The target is the small subunit of exodeoxyribonuclease 7 from Alphaproteobacteria, possibly only one domain of it.

Target sequence: MADDIAALSFEDALAELETIVRGLEGGKQKLEEAITCYERGATLRRHCEAKLAEAEARVQAIVERADGSLALKAMD

Starting antibody Fv, VH then VL, each chain numbered sequentially: VH: EVQLQQSGAELARPGASVKLSCKASGYDFEFYYIQWVKQRPGQGLEWIGAILPDYGLTRYIQNFKGKATLTADKSSSTAYMQLSSLASEDSAVYYCARNNYWSGSIIITYWGQGTSVTVSS VL: DIVMTQSPASLSMAIGEKVTIRCITSTDIKKYLNWYQQKPGEPPKLLISEASKLQPGVPSRFSSSGYGTDFVFTIENMLSEDVADYYCLQNFNYPFTFGGGTKLEIK

This is the structural model for those sequences.
Amino acid sequence: MADDIAALSFEDALAELETIVRGLEGGKQKLEEAITCYERGATLRRHCEAKLAEAEARVQAIVERADGSLALKAMD
Amino acid sequence: EVQLQQSGAELARPGASVKLSCKASGYDFEFYYIQWVKQRPGQGLEWIGAILPDYGLTRYIQNFKGKATLTADKSSSTAYMQLSSLASEDSAVYYCARNNYWSGSIIITYWGQGTSVTVSS
Amino acid sequence: DIVMTQSPASLSMAIGEKVTIRCITSTDIKKYLNWYQQKPGEPPKLLISEASKLQPGVPSRFSSSGYGTDFVFTIENMLSEDVADYYCLQNFNYPFTFGGGTKLEIK
């Protein structure tokens, strides 16, 4: 996989993914082209999921630190 | 067939701005990046940046941030590059290009004919 | 930014000889290297993508190989129509970057 996807923010990756999906819905691509387009879309989706998981973990750590009782748990 | 038709030659004075156009046909314009490439007389190729018209997403190499502004008009299937604060080093041929269909990487495949910009002293 | 070191900068070859052009990258770009041909007054033309994939309509005398940081472009049996400038381009990561180019001439 090229690293150009790995450098994308969540928002940019999601926008590119939505563009790919709309292009596929148009149904004008040859089968092989549609398959490679789908494969890039799958990589973008995984990247978006990873970025979302990172954001969720950061929010959870902030909530735990604000609660005080959970900050000791995160230090282990 | 995929075609990219670029605007005609520009002659400009130092400090001015020019707006180059790249009219696309033969495909669904909004779903593919338009790349922009510079070539000074007798020099090599230099990637400027790219725009994805669907969302107006732009990317620039650092040298061209603040120099080049990429936009796109989906209704006319036309991409634009504005070059500001023109200087002699901006005299070049500027190409627009489109990537192939989406794959594991963005492969610059289809090219316009180029637009010559001359900045006269 | 990924630096692309292309060599030689110019090359004079006789018809029928083998042309070899190299592209060395500052970081591992895997297979994400492309080769372009540009004739005077024309836009660049994509010849090879993904280090070794020949584009439709490109003659089989053109080839390329490589992975990681060292890539080689070859023309077997040079013809007069191969006189052009040649460029490598990495599309592994933004910003995309070109090699400095190779001017190919007939001896």

Both the structures and the effects on binding described here were computed with a structure prediction model, not measured, and real binding may differ.

The first mutant carried H:Tyr55→Trp in CDR-H2, H:Ser103→Ile in CDR-H3 and L:Tyr94→His in CDR-L3, and it was predicted to impair binding relative to the starting sequence. The model could not place either version on the target with any confidence, so there are no contacts to compare and no structural reason to offer. The starting sequence remained the parent sequence.

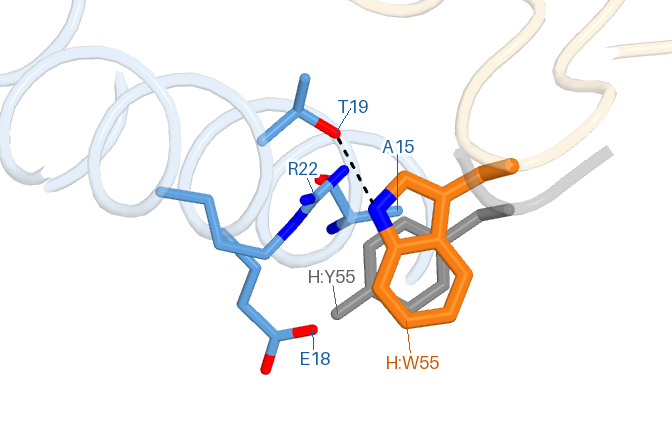
H:Tyr55→Trp with target residues Ala15, Glu18, Thr19 and Arg22; old side chain gray, new one orange, target blue. Dashes in these pictures mark polar contacts in a single prediction; a bond that most other predictions lack is treated as absent in the text.

The next mutant combined H:Tyr55→Phe with H:Ile106→Ala, the latter in CDR-H3. Predicted binding was essentially unchanged, so the parent sequence was kept. In the mutant's model, H:Phe55 lay against Ala15, Glu18 and Thr19 of the target, while H:Ala106 made no lasting contact. The parent's own placement was still unreliable, so we can't say whether those contacts were new. Phenylalanine keeps the aromatic ring of tyrosine and loses only the hydroxyl, which may be why so little changed.

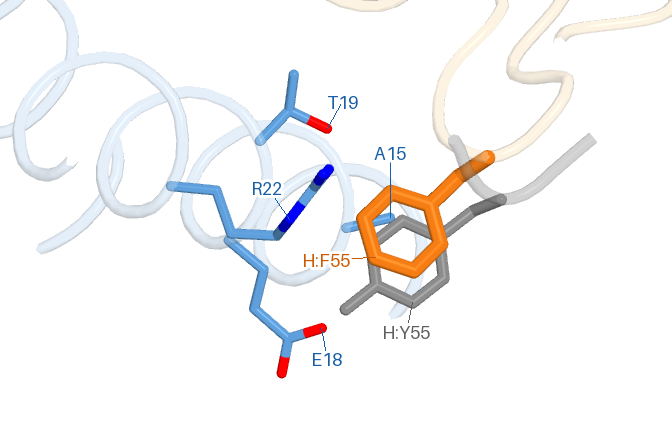
H:Tyr55→Phe beside target residues Ala15, Glu18, Thr19 and Arg22.

H:Glu30→Trp in CDR-H1 was then paired with H:Ser105→Gly in CDR-H3. This mutant was predicted to improve binding greatly, and it became the parent sequence. H:Trp30 settled against the target's Thr19, Arg22 and Gly23, whereas H:Gly105 had no steady partner. A likely reason is that tryptophan offers a broad aromatic surface where glutamate had a smaller, charged chain. The two mutations were never separated, however, so glycine may have helped too.

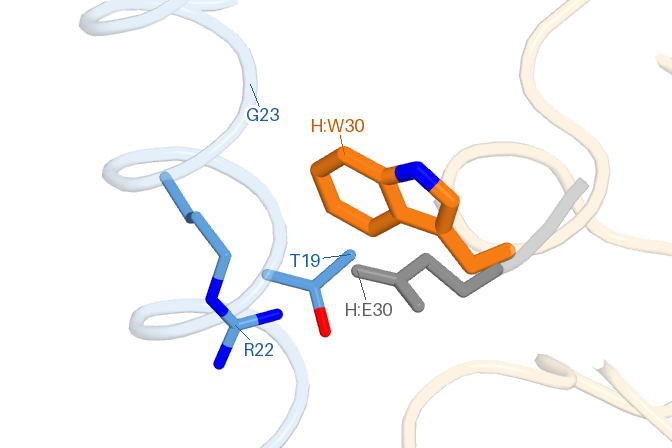
H:Glu30→Trp beside target residues Thr19, Arg22 and Gly23.

With H:Leu52→Asn in CDR-H2 and L:Phe92→His in CDR-L3, binding was predicted to be impaired, and the parent sequence stayed as it was. H:Leu52 had rested on Glu16 and Thr19 of the target; asparagine only brushed them. L:His92 lost contact with Ala2 but stayed against Asp3, and the backbone hydrogen bonds to Asp3 and Asp4 survived. The smaller, more polar asparagine probably covered the helix less well, though the histidine may have contributed.

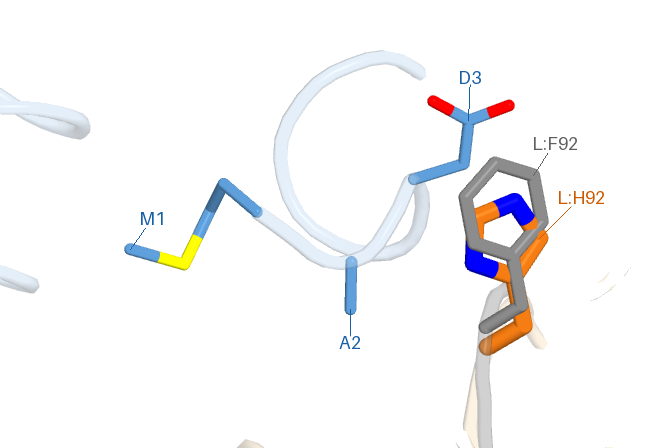
L:Phe92→His beside target residues Met1, Ala2 and Asp3.

Three mutations came next: H:Ser103→Arg, L:Tyr32→Arg in CDR-L1, and L:Phe92→Trp. Together they were predicted to impair binding, so the parent sequence was retained. L:Tyr32 had touched Met1 and Ala2 of the target, with side-chain hydrogen bonds to their backbone; L:Arg32 exchanged all that for a salt bridge with Asp3. L:Trp92 kept Asp3 but lost Ala2 and one of two backbone hydrogen bonds. H:Arg103 moved from the edge of Thr36 to Glu39. Elsewhere, H:Trp102 came to lie on Thr36, H:Tyr101 lost a backbone hydrogen bond to Glu33, and L:Asn93 left Asp3. These contacts don't show which mutation did the harm.

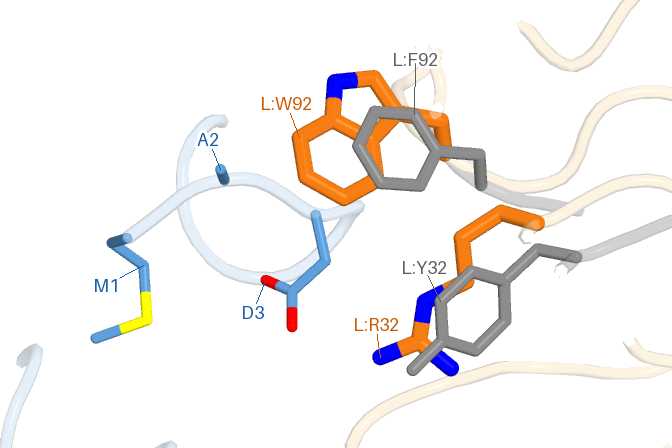
L:Phe92→Trp and L:Tyr32→Arg beside target residues Met1, Ala2 and Asp3.

H:Trp30→Thr and H:Asp54→Asn, in CDR-H1 and CDR-H2, were also predicted to impair binding and were not carried forward. H:Thr30 kept only a faint contact with the target's Thr19, losing Arg22 and Gly23. H:Asn54 still hydrogen-bonded to Thr19 and lay against it, but the salt bridge between H:Asp54 and Arg22 was gone. H:Tyr101 also came away from Ile20. Threonine has far less surface than tryptophan, and asparagine has no charge to offer arginine, so either change could plausibly have cost something.

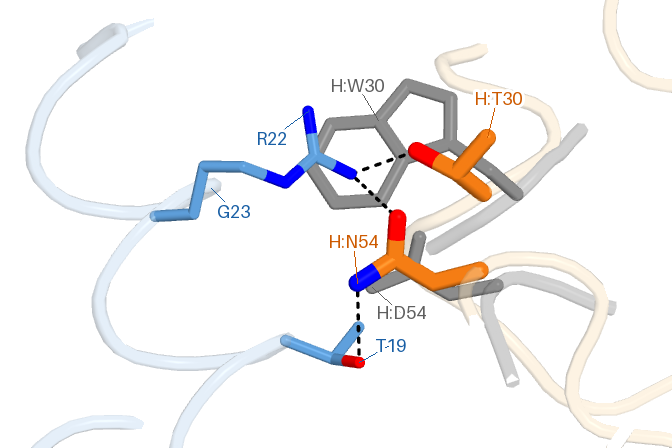
H:Trp30→Thr and H:Asp54→Asn beside target residues Thr19, Arg22 and Gly23.

In CDR-H3, H:Tyr101→Ser was tested with H:Ser103→Gly. Binding was predicted to be strongly impaired, and the parent sequence stood. H:Tyr101 had covered Ile20, Cys37 and Arg40 of the target, with backbone hydrogen bonds to Glu33 and Thr36; H:Ser101 merely grazed Glu33. Position 103 hardly changed, touching Thr36 lightly both times. H:Trp102 moved onto Ile20 and Cys37, but H:Phe31 lost Gln29, H:Tyr32 lost its packing against Glu33, and H:Ile106 lost Arg40. Serine is probably too small to fill the space left by the tyrosine ring.

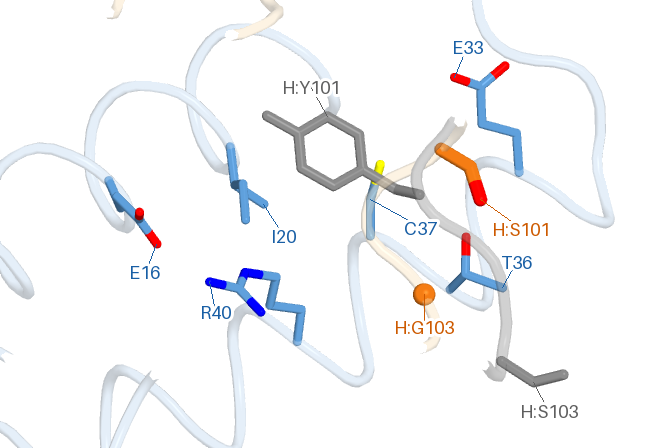
H:Tyr101→Ser and H:Ser103→Gly beside target residues Glu16, Ile20, Glu33, Thr36, Cys37 and Arg40.

The mutant with H:Tyr55→Lys and L:Phe92→Met was predicted to improve binding and became the parent sequence. H:Tyr55 had lain on Ala15 and Glu18 of the target and hydrogen-bonded to Glu18 and Arg22. H:Lys55 kept the packing and formed a salt bridge with Glu18, though its positive charge sat near that of Arg22. L:Met92 stayed on Asp3, giving up Ala2 and the backbone hydrogen bond to Asp3 but keeping the one to Asp4. L:Lys30 gained a salt bridge with Asp3, while L:Asn93 lost its contact there. The attraction between lysine and Glu18 may have helped, but the share due to methionine is unknown.

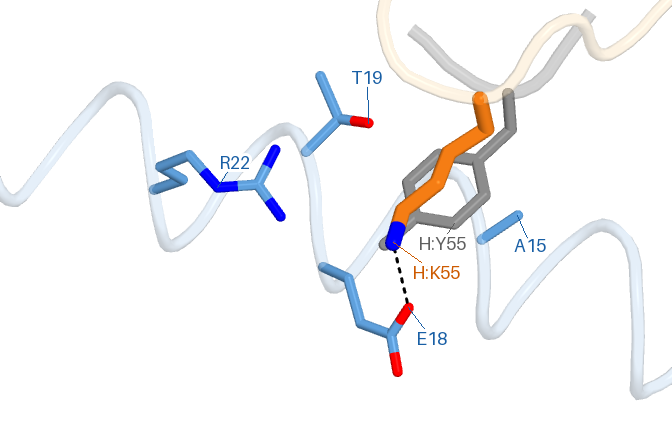
H:Tyr55→Lys beside target residues Ala15, Glu18, Thr19 and Arg22.

H:Ser103→Pro and L:Tyr32→Gln were introduced together and predicted to impair binding, leaving the parent sequence in place. H:Pro103 left the fringes of Met1 and Thr36 and lay against the target's Glu39. L:Tyr32 had packed on Met1, Ala2 and Asp3 and hydrogen-bonded to their backbone through its side chain; L:Gln32 just skimmed Asp3. H:Trp102 shifted onto Thr36, H:Tyr101 lost its backbone hydrogen bond to Glu33, and H:Lys55 was no longer close to Arg22. The smaller glutamine, with no ring, may simply have covered less of the target here.

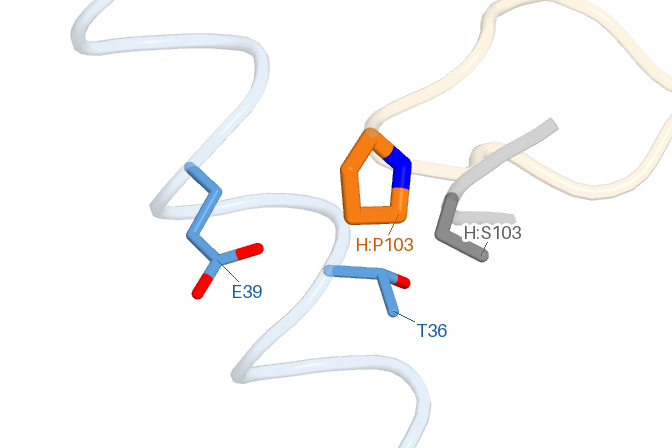
H:Ser103→Pro beside target residues Thr36 and Glu39.

H:Tyr101→Val, accompanied by H:Gly105→Leu, was predicted to impair binding strongly, so neither was kept. H:Val101 sat on Glu33 of the target but lost Ile20, Cys37, Arg40 and the backbone hydrogen bond to Glu33. H:Leu105 gave up light contacts with Ala2 and Arg40 and found nothing lasting. There were gains: H:Arg59 formed a salt bridge with Glu16, and H:Trp102 reached Glu16 and Ile20. Against them, H:Tyr32 lost its hydrogen bond and packing at Glu33, and H:Ile106 lost Arg40. Valine is greasy but much smaller than tyrosine, which suggests that size matters here as well as hydrophobicity.

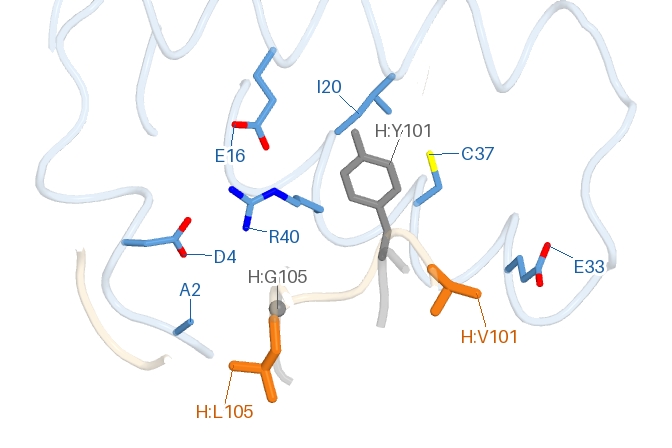
H:Tyr101→Val and H:Gly105→Leu beside target residues Ala2, Asp4, Glu16, Ile20, Glu33, Cys37 and Arg40.

The following mutant brought back H:Ser103→Pro and L:Tyr32→Gln and added H:Trp102→Glu in CDR-H3. It was predicted to improve binding and became the parent sequence. Since the first two mutations had been tested as a pair on the same parent, the reversal can be credited to glutamate at 102, at least in their company. Yet H:Glu102 only brushed the target's Thr36, as H:Trp102 had. H:Pro103 stayed at the margins of Ala2 and Thr36, L:Gln32 kept a side-chain hydrogen bond to the backbone of Asp3, and H:Tyr101 lost its backbone hydrogen bond to Glu33. Contacts alone don't explain the gain; perhaps a charged side chain suits a spot with so little to pack against better than a large aromatic one.

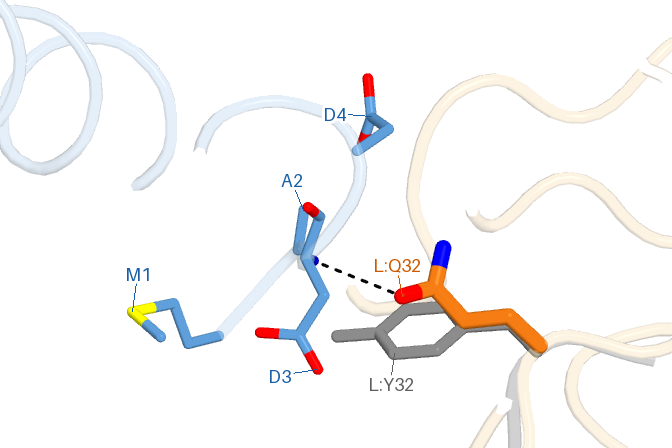
L:Tyr32→Gln beside target residues Met1, Ala2, Asp3 and Asp4.

H:Tyr101→Asn, L:Asn93→Arg and L:Tyr94→Phe were combined next, and binding was predicted to be strongly impaired. The parent sequence did not change. H:Asn101 skirted Glu33, Thr36 and Cys37 of the target instead of covering Ile20, Cys37 and Arg40. L:Arg93 moved onto Asp4, while L:Phe94 lost Leu8 and just reached Asp4. L:Lys30 lost its packing and salt bridge at Asp3, and L:Gln32 lost its hydrogen bond there. Asparagine lacks the bulk and the ring of tyrosine, a plausible part of the loss, but the light-chain mutations could have added to it.

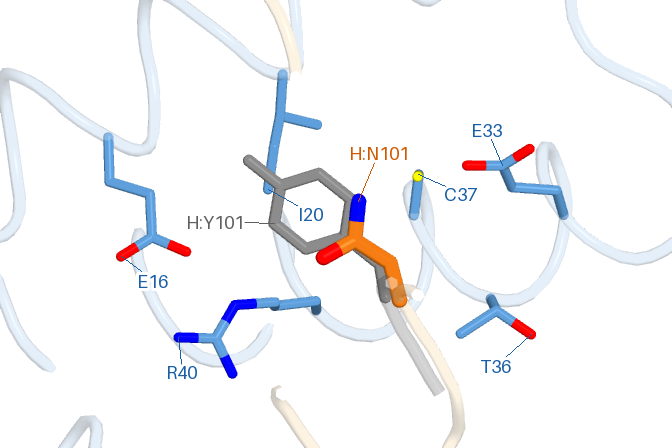
H:Tyr101→Asn beside target residues Glu16, Ile20, Glu33, Thr36, Cys37 and Arg40.

Two neighbors in CDR-H1 were then replaced, H:Tyr32→Asp and H:Tyr33→Asn, and this too was predicted to impair binding strongly; the parent sequence was kept. In the parent, H:Tyr32 packed against and hydrogen-bonded to the target's Glu33, and H:Tyr33 did the same with Glu16. The mutant had no placement reliable enough to read contacts from. Aspartate would bring a negative charge towards Glu33, so repulsion is a reasonable suspicion.

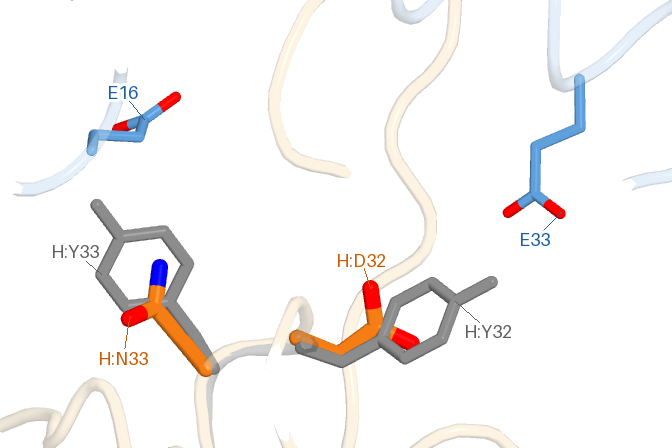
H:Tyr33→Asn and H:Tyr32→Asp, laid onto the earlier design's pose, with target residues Glu16 and Glu33.

H:Phe31→Tyr and H:Leu57→Phe, in CDR-H1 and CDR-H2, were predicted to impair binding, and the parent sequence was retained. The contacts give no hint why. H:Tyr31 still lay against Thr19, Ile20, Gly23, Gln29 and Cys37 of the target and even gained a hydrogen bond to Gln29, while H:Phe57 stayed on Asp12 as leucine had.

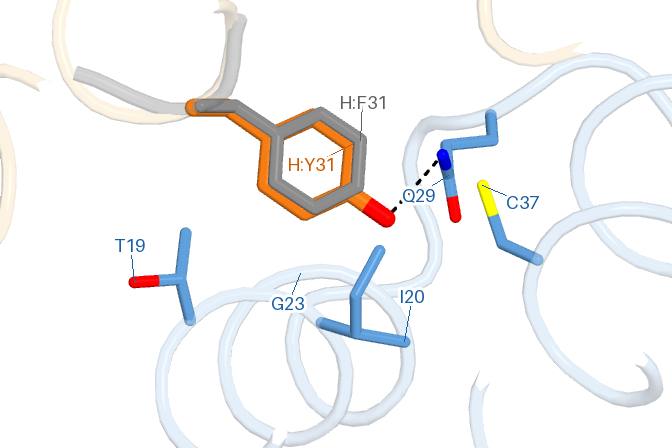
H:Phe31→Tyr beside target residues Thr19, Ile20, Gly23, Gln29 and Cys37.

Another pair at the CDR-H1 tyrosines, H:Tyr32→Asn and H:Tyr33→Arg, was predicted to impair binding and was not adopted. H:Asn32 lost Glu33 of the target altogether. H:Arg33 made a salt bridge with Glu16 but also sat near the like-charged Arg40. H:Phe31 lost Gln29, and H:Leu57 moved from Asp12 to Ala15. The new salt bridge evidently did not make up for the other changes, perhaps because two aromatic rings had gone.

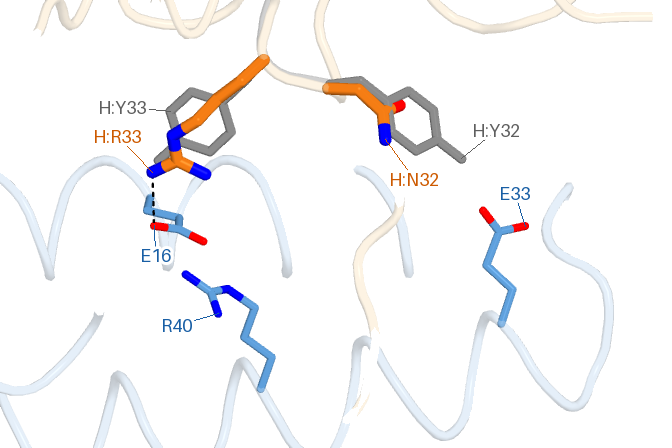
H:Tyr33→Arg and H:Tyr32→Asn beside target residues Glu16, Glu33 and Arg40.

In CDR-H2, H:Asp54→Gly joined H:Arg59→Pro, and the prediction was strongly impaired binding, so the parent sequence held. H:Asp54 had packed on and hydrogen-bonded to the target's Thr19 and formed a salt bridge with Arg22; H:Gly54 kept none of this. H:Pro59 lost marginal contacts with Leu8 and Asp12, and H:Tyr101 came off Ile20. Glycine has no side chain with which to answer Arg22, the likeliest source of the loss, though proline may have played a part.

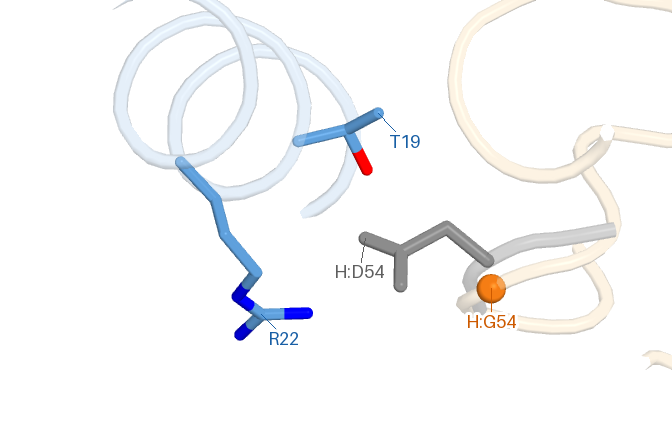
H:Asp54→Gly beside target residues Thr19 and Arg22.

H:Leu52→His was paired with H:Gly105→Gln, and binding was again predicted to be strongly impaired, leaving the parent sequence unchanged. H:Leu52 had packed on Glu16 and Thr19 of the target, and H:Gly105 had lightly touched Ala2, Asp4 and Arg40. The mutant could not be placed reliably, so its contacts are unknown. Histidine is more polar than leucine and may suit that packed spot less well.

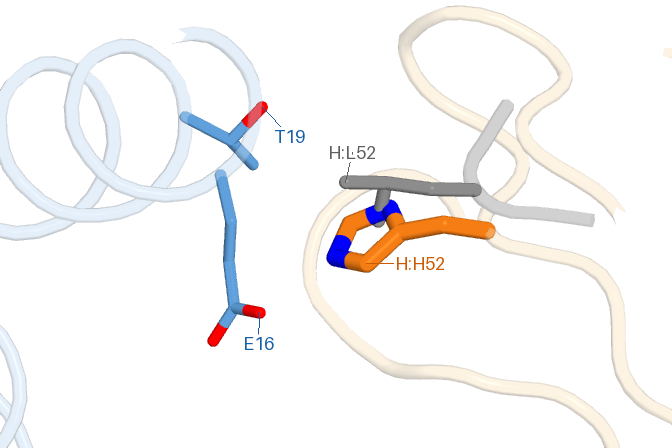
H:Leu52→His beside target residues Glu16 and Thr19.

The best design overall was therefore the mutant that introduced H:Glu102, which also carries H:Trp30, H:Lys55, H:Pro103, H:Gly105, L:Gln32 and L:Met92. It was predicted to bind far better than the starting sequence, with moderate confidence in its interface.

Best design, VH then VL: VH: EVQLQQSGAELARPGASVKLSCKASGYDFWFYYIQWVKQRPGQGLEWIGAILPDKGLTRYIQNFKGKATLTADKSSSTAYMQLSSLASEDSAVYYCARNNYEPGGIIITYWGQGTSVTVSS VL: DIVMTQSPASLSMAIGEKVTIRCITSTDIKKQLNWYQQKPGEPPKLLISEASKLQPGVPSRFSSSGYGTDFVFTIENMLSEDVADYYCLQNMNYPFTFGGGTKLEIK

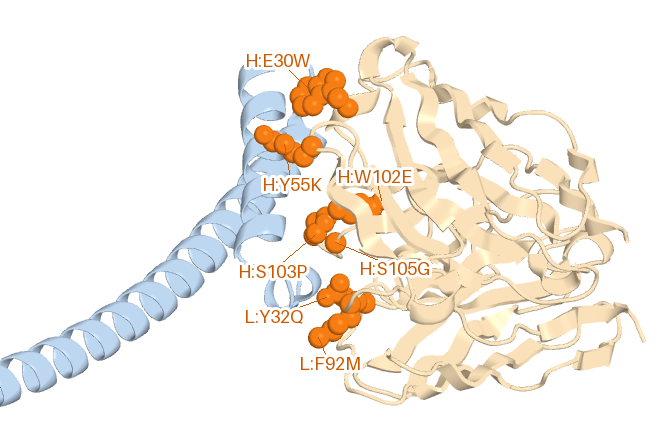
The whole final complex, target pale blue and binder pale orange, with side chains that differ from the start as orange spheres.

For this target, the predictions favor a heavy chain that lays large side chains along the helices and places charges opposite their partners. H:Tyr101 is the clearest case: serine, valine and asparagine each came with a large predicted loss, always alongside other mutations, so keep a large aromatic there to cover Ile20, Cys37 and Arg40. In CDR-H1, keep tryptophan at 30, phenylalanine at 31 and tyrosines at 32 and 33, and avoid an acid at 32, facing Glu33. In CDR-H2, leucine at 52 is favored over polar asparagine or histidine, aspartate at 54 answers Arg22, and lysine at 55 can pair with Glu18.

The quieter positions call for more caution. Glutamate at H:102 is favored over tryptophan when proline is at 103 and glutamine at L:32, and that pair did poorly without it. Glycine at H:105 looks safer than leucine or glutamine, though neither was tested alone. On the light chain, which meets the target's first residues, methionine at L:92 fared better than histidine or tryptophan, again in mixed company, and L:Lys30 is worth keeping for Asp3. Above all, avoid shrinking the central aromatics or removing the charge that meets Arg22, and don't expect one new salt bridge to pay for lost packing.